The starting design was a 68-residue helical minibinder directed at the bacterial sigma factor-binding protein Crl.

Target sequence: MSEGVSYKRLLRKFLAIGPYLREEQCREGCYRFDCLSVCVSAKPAPDRREFWGWWLTLEQEERAFTYHYQFGFYDVEGVWQEKALPKKHQDEVERTLNQFYERLSALLGDLECQLIPAEHLAQERVITAA

Starting binder: SFIRLFLKGLSKKERKKLEKFAKEQIKILDEKIKKAEKSDKKIYEIIKKVFEEIVIQAVFIKRIKRQQ

All structures were computed, and every statement about binding rests on a predicted score for the interface, not on a measurement.

Binder helix 3 supplied most of the interface. Its V55, I56 and V59 lay against the target patch formed by P46, D47 and F51, while its F60 and I64 covered target L36, Y74 and R22. Binder R63 and Q67 hydrogen-bonded to the backbone of target loops. Salt bridges joined binder R4, K8, K23 and E52 to target D34, E24, D47 and R49, respectively. Each variant was made from, and compared with, the incumbent, meaning the best design so far. Replacements always refer to binder positions.

## Variant 1: F2Y

F2Y in helix 1 scored about level with the starting design and was not kept. The phenylalanine had only grazed target P19, whereas the tyrosine rested on G18 and P19, and binder L5 also settled on that proline. The extra packing brought no evident gain.

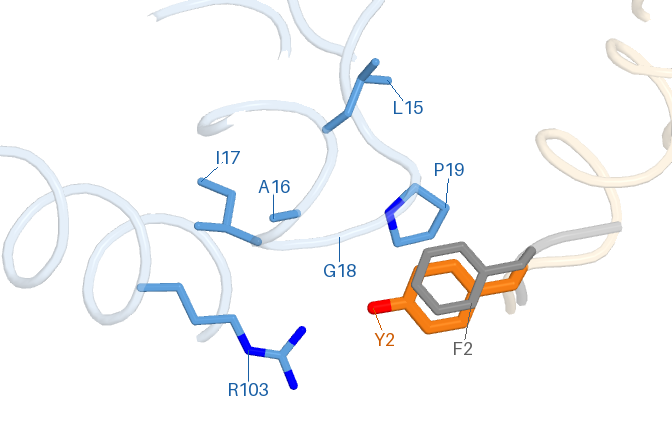
F2Y near target G18 and P19, with the old side chain in gray, the new one in orange and target residues in blue. These views use one predicted model apiece and draw its polar contacts as dashes; some don't hold up in repeat predictions, and the text doesn't count them.

## Variant 2: I61H

With I61H in helix 3, the variant scored above the incumbent and replaced it. The isoleucine had made no steady target contact, and the histidine just brushed target E24. Binder K8 lost its salt bridge to that glutamate, but binder R4 gained packing on target P19 and hydrogen bonds to the P19 and Y20 backbone. The benefit may therefore have been partly indirect.

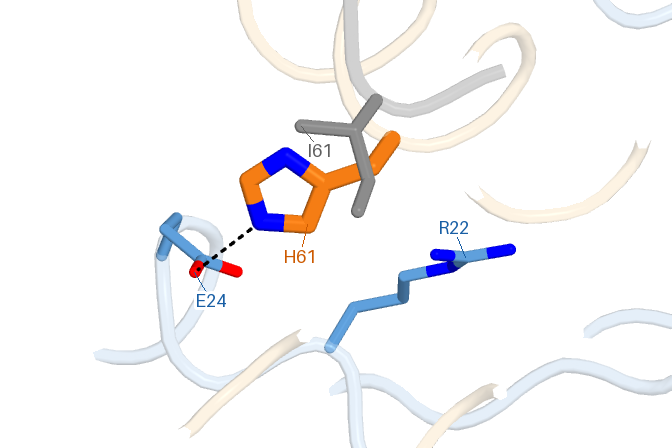
I61H beside target R22 and E24.

## Variant 3: I56M

The helix 3 replacement I56M scored far below the incumbent and was discarded. The isoleucine had nestled against target P46 and F51. The methionine variant could not be placed reliably, so its contacts were unknown. A longer, more flexible chain may have fitted this hydrophobic patch poorly.

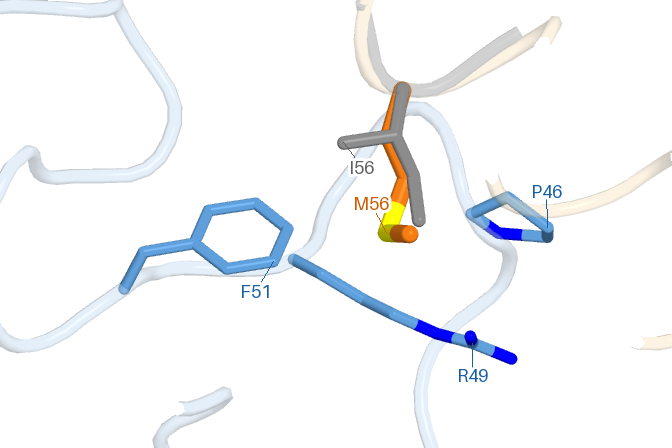
I56M with target P46, R49 and F51.

## Variant 4: R63H

R63H, further along helix 3, scored far below the incumbent, so arginine stayed. It had hydrogen-bonded to the backbone of target D47 and V76 while lying along V76 and E77. No trustworthy binding arrangement emerged with histidine, which was probably too short to bridge these loops.

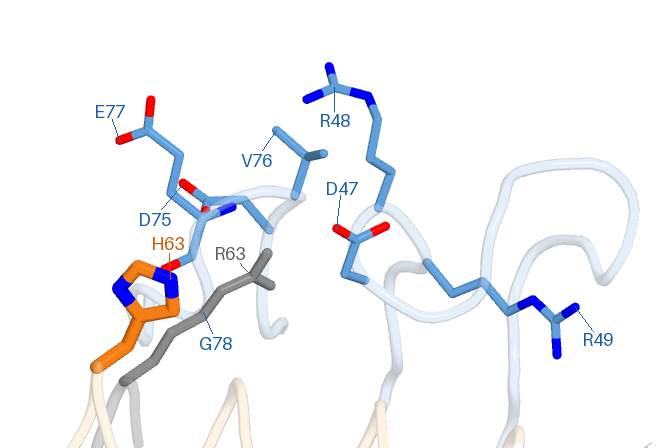
R63H among target D47, V76, E77 and G78.

## Variant 5: K8M

The variant carrying K8M in helix 1 scored above the incumbent and was carried forward. The lysine's hydrogen bond to the backbone of target L21 disappeared, and the methionine found no stable partner at this stage. Elsewhere, binder R66 gained a hydrogen bond to the backbone of target E77. The local contacts did not explain the improvement.

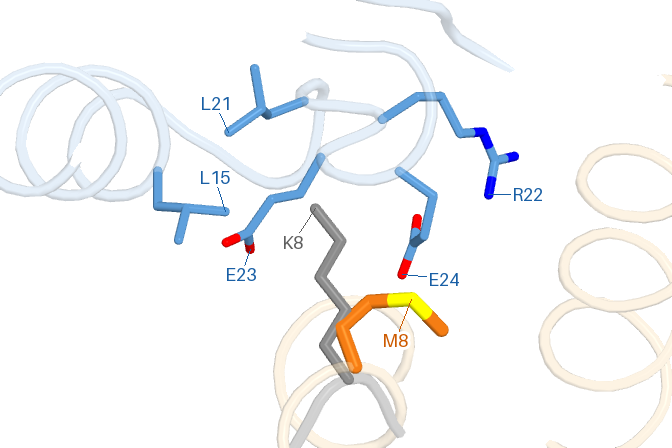
K8M near target L15, L21 and E24.

## Variant 6: I64M

I64M in helix 3 scored below the incumbent and was dropped. Like the isoleucine, the methionine lay on target R22 and Y74, and it added a backbone hydrogen bond with target Q25. However, binder R66 lost its bond to target E77. The cost of ordering a more flexible side chain may have outweighed the new contact.

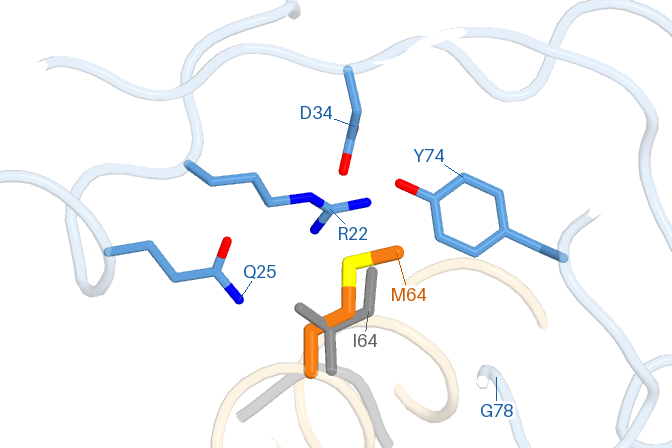
I64M with target R22, Q25 and Y74.

## Variant 7: R63K

R63K lifted the score above the incumbent's and was retained. Lysine preserved the hydrogen bonds to the backbone of target D47 and V76, and extended the packing from V76 and E77 to G78. Binder F60 shifted from target F51 to R22, and binder Q67 gained a bond to the target G78 backbone as binder R66 lost its own to E77. A long, positively charged donor seemed to suit these backbone carbonyls, with lysine's smaller tip perhaps fitting more easily.

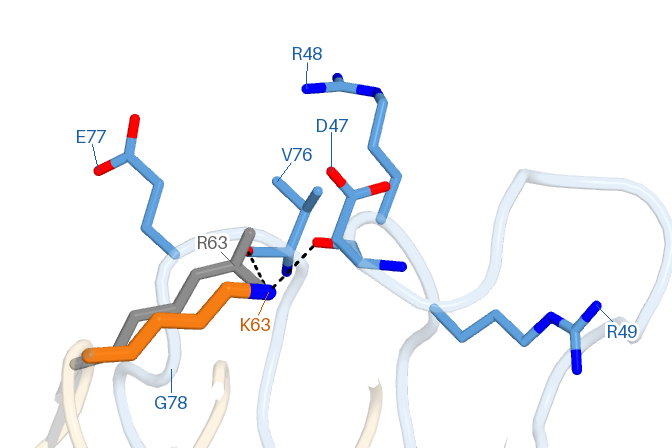
R63K among target D47, V76, E77 and G78.

## Variant 8: V59A

V59A in helix 3 scored above the incumbent and took its place. Alanine remained against target D47, as valine had been. The only new contact brought binder E19 near that same aspartate, a like-charge pairing unlikely to help. The smaller side chain may have eased crowding against the loop, although the contacts did not establish this.

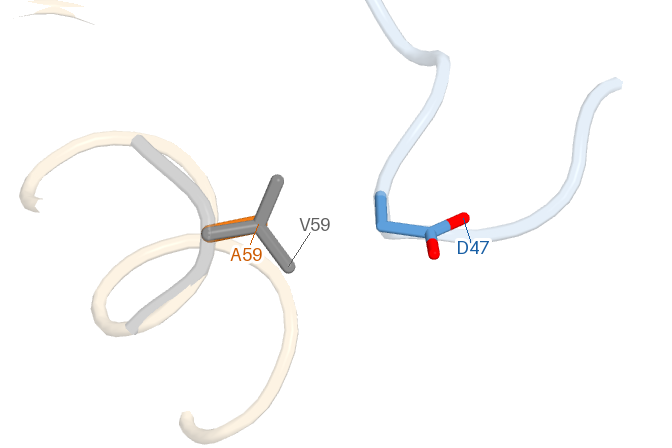
V59A beside target D47.

## Variant 9: K63H

After K63H, the score fell far below the incumbent's, and lysine was kept. Histidine still touched target E77 and G78, but traded the backbone hydrogen bonds with D47 and V76 for a bond to the E77 backbone. Binder I64 gained contact with target Q25, while binder Q67 left target V79. Together with R63H, this suggested that the position needed the reach, and perhaps the charge, to link both loops.

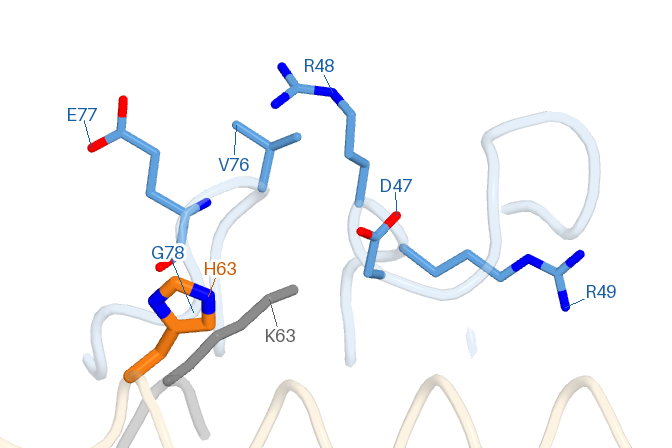
K63H with target D47, V76, E77 and G78.

## Variant 10: L5S

L5S in helix 1 left the score essentially unchanged, and the incumbent stood. Leucine had rested on target P19, which serine scarcely reached, and binder Q67 picked up a hydrogen bond to the target E77 backbone. Either the leucine contributed little or the new bond offset its loss.

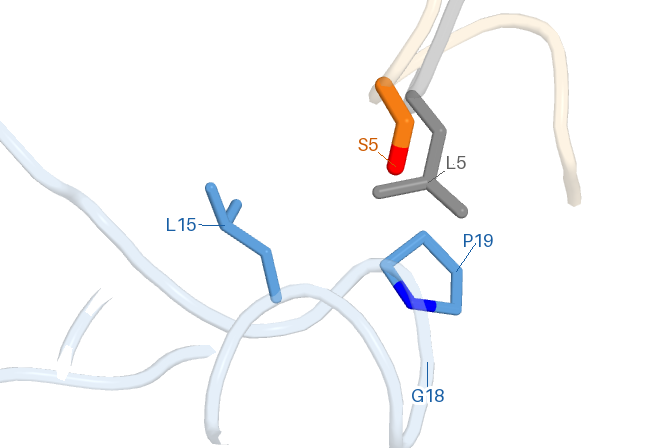
L5S near target L15, G18 and P19.

## Variant 11: R4Y

The R4Y variant, altered in helix 1, scored below the incumbent and was set aside. Despite lying near the like charge of target R22, arginine had formed a salt bridge with D34, packed against P19 and Y20, and hydrogen-bonded to the backbone of P19, Y20, L21 and D34. Tyrosine instead lay on target P19 and R22 and hydrogen-bonded to R22. Binder L5 gained contact with target L15, but binder H61 lost a hydrogen bond it had by then formed with target E24. A neutral ring apparently could not replace the arginine's polar network.

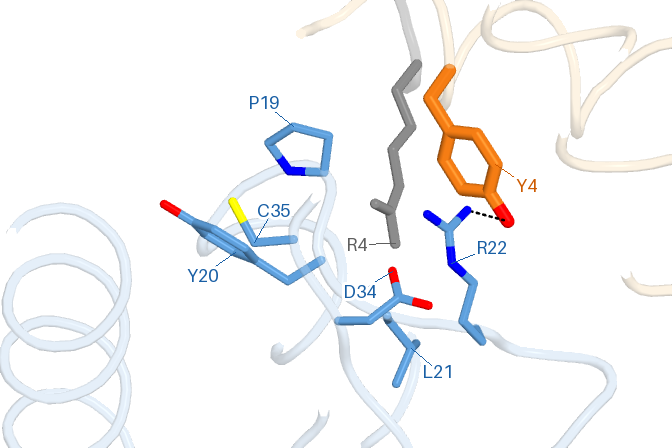
R4Y with target P19, Y20, L21, R22 and D34.

## Variant 12: I56V

I56V came in below the incumbent and was not adopted. Valine still met target P46 and F51, but binder H61 lost its bond to target E24 and binder I64 its contact with target R22. Since methionine had also scored poorly, the site seemed to prefer isoleucine's particular size and branching over hydrophobicity alone.

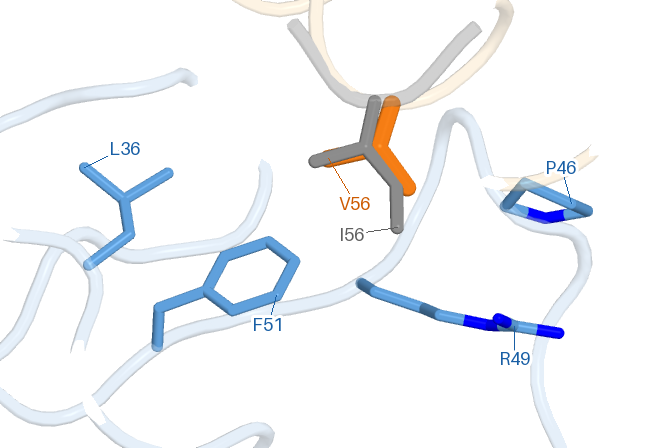
I56V among target L36, P46, R49 and F51.

## Variant 13: R4E

R4E put the variant far below the incumbent, which was retained. Glutamate kept only the packing on target P19, giving up the backbone hydrogen bonds and the salt bridge, and binder I64 came away from target R22. Glutamate cannot donate to backbone carbonyls and would be expected to repel target D34, which may explain why it fared worse than tyrosine.

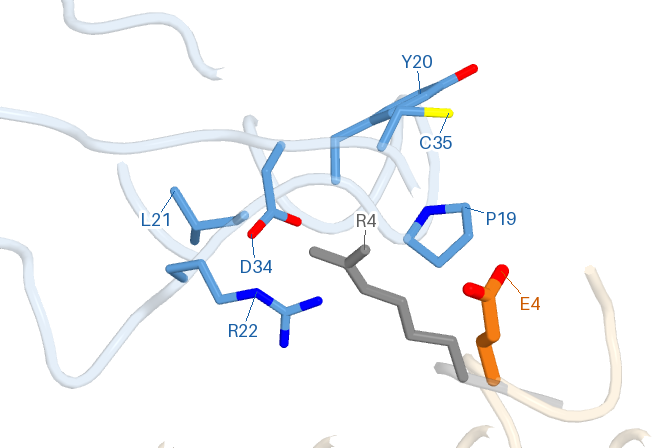
R4E with target P19, Y20, R22 and D34.

## Variant 14: Q67V

Near the end of helix 3, Q67V scored below the incumbent and was rejected. Glutamine had hydrogen-bonded to the backbone of target G78 and leaned on V79. Valine met target W80 instead, and binder I64 gained contact with target Y74. The new hydrophobic packing apparently did not compensate for the lost hold on the loop.

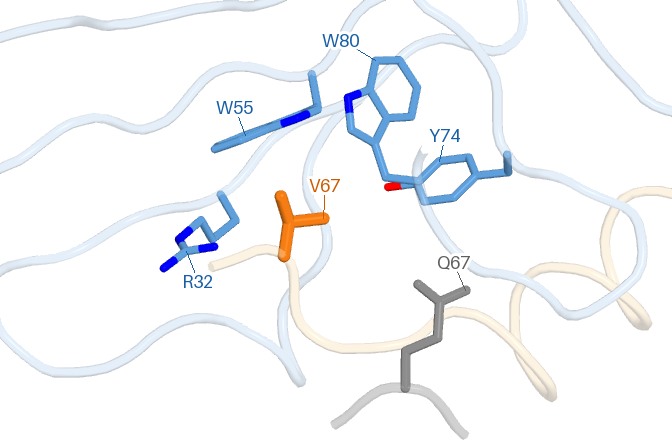
Q67V near target Y74 and W80, with the old binder laid onto the new pose.

## Variant 15: F60Y

The score for F60Y in helix 3 lay below the incumbent's, so phenylalanine remained. Both rings contacted target L36 and Y74, but tyrosine exchanged R22 for F51 and hydrogen-bonded to the R49 backbone. Binder H61 meanwhile lost its bond to target E24. Accommodating the hydroxyl may have shifted the helix unfavorably.

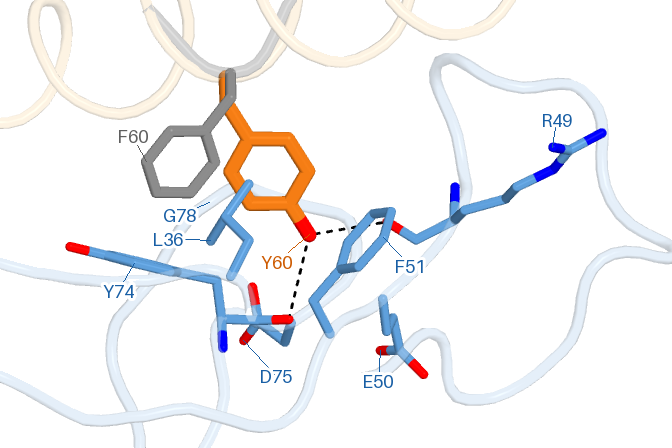
F60Y among target L36, R49, F51 and Y74.

## Variant 16: Q57E

Q57E in helix 3 scored below the incumbent and was not carried forward. Both side chains only skimmed target R22 and L36, and no salt bridge formed. Binder Q67 gained a bond to the target E77 backbone, while binder R4 lost its bond to the target L21 backbone. An unpaired charge beside a hydrophobic residue may have been costly, but the contacts gave no clear cause.

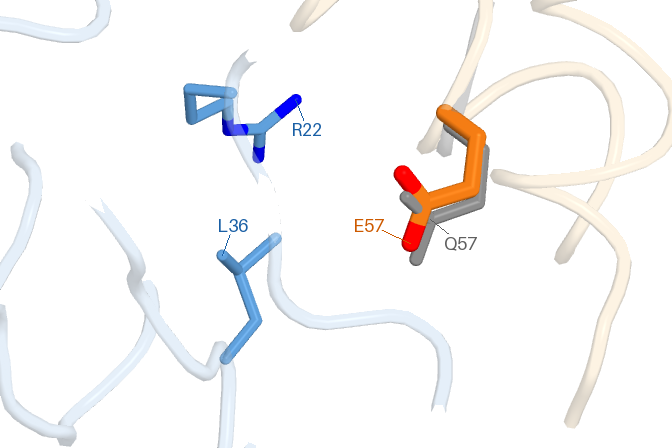
Q57E beside target R22 and L36.

## The resulting design

The best design carried K8M+V59A+I61H+R63K. It scored far above the start, and its interface was predicted with confidence.

Final binder: SFIRLFLMGLSKKERKKLEKFAKEQIKILDEKIKKAEKSDKKIYEIIKKVFEEIVIQAAFHKKIKRQQ

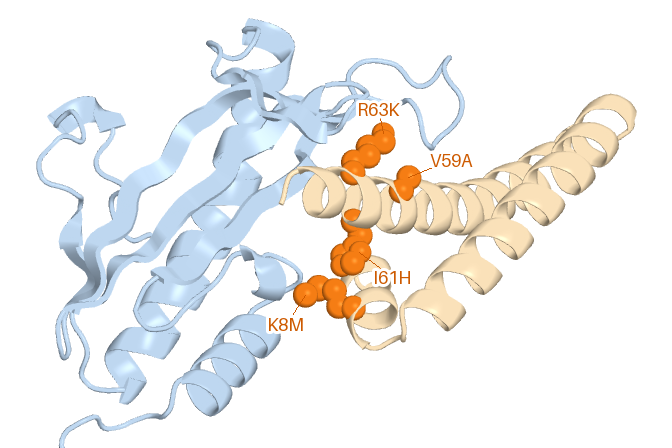
The final complex, with the target in pale blue, the binder in pale orange and the side chains that differ from the start as orange spheres.

The predictions favored a binder that gripped Crl mainly through helix 3, with a further anchor in helix 1. That anchor was binder R4, which paired with target D34 and donated hydrogen bonds to the P19 to L21 backbone. On helix 3, they favored isoleucine at 56 against target P46 and F51, phenylalanine at 60 against L36 and Y74, and isoleucine at 64 against R22. The target's loop backbones called for long donors: lysine, ahead of arginine, at binder position 63 to link target D47 and V76, and glutamine at 67 to reach target G78.

Around this core, the predictions preferred a small alanine at binder position 59, histidine at 61, which ended up bonded to target E24, and methionine at 8, which came to rest on target L15. Binder positions 2 and 5 tolerated the replacements tried. The choices most to avoid were histidine at 63, methionine at 56 and glutamate at 4. Smaller predicted penalties came with tyrosine at 4 or 60, valine at 56 or 67, glutamate at 57 and methionine at 64.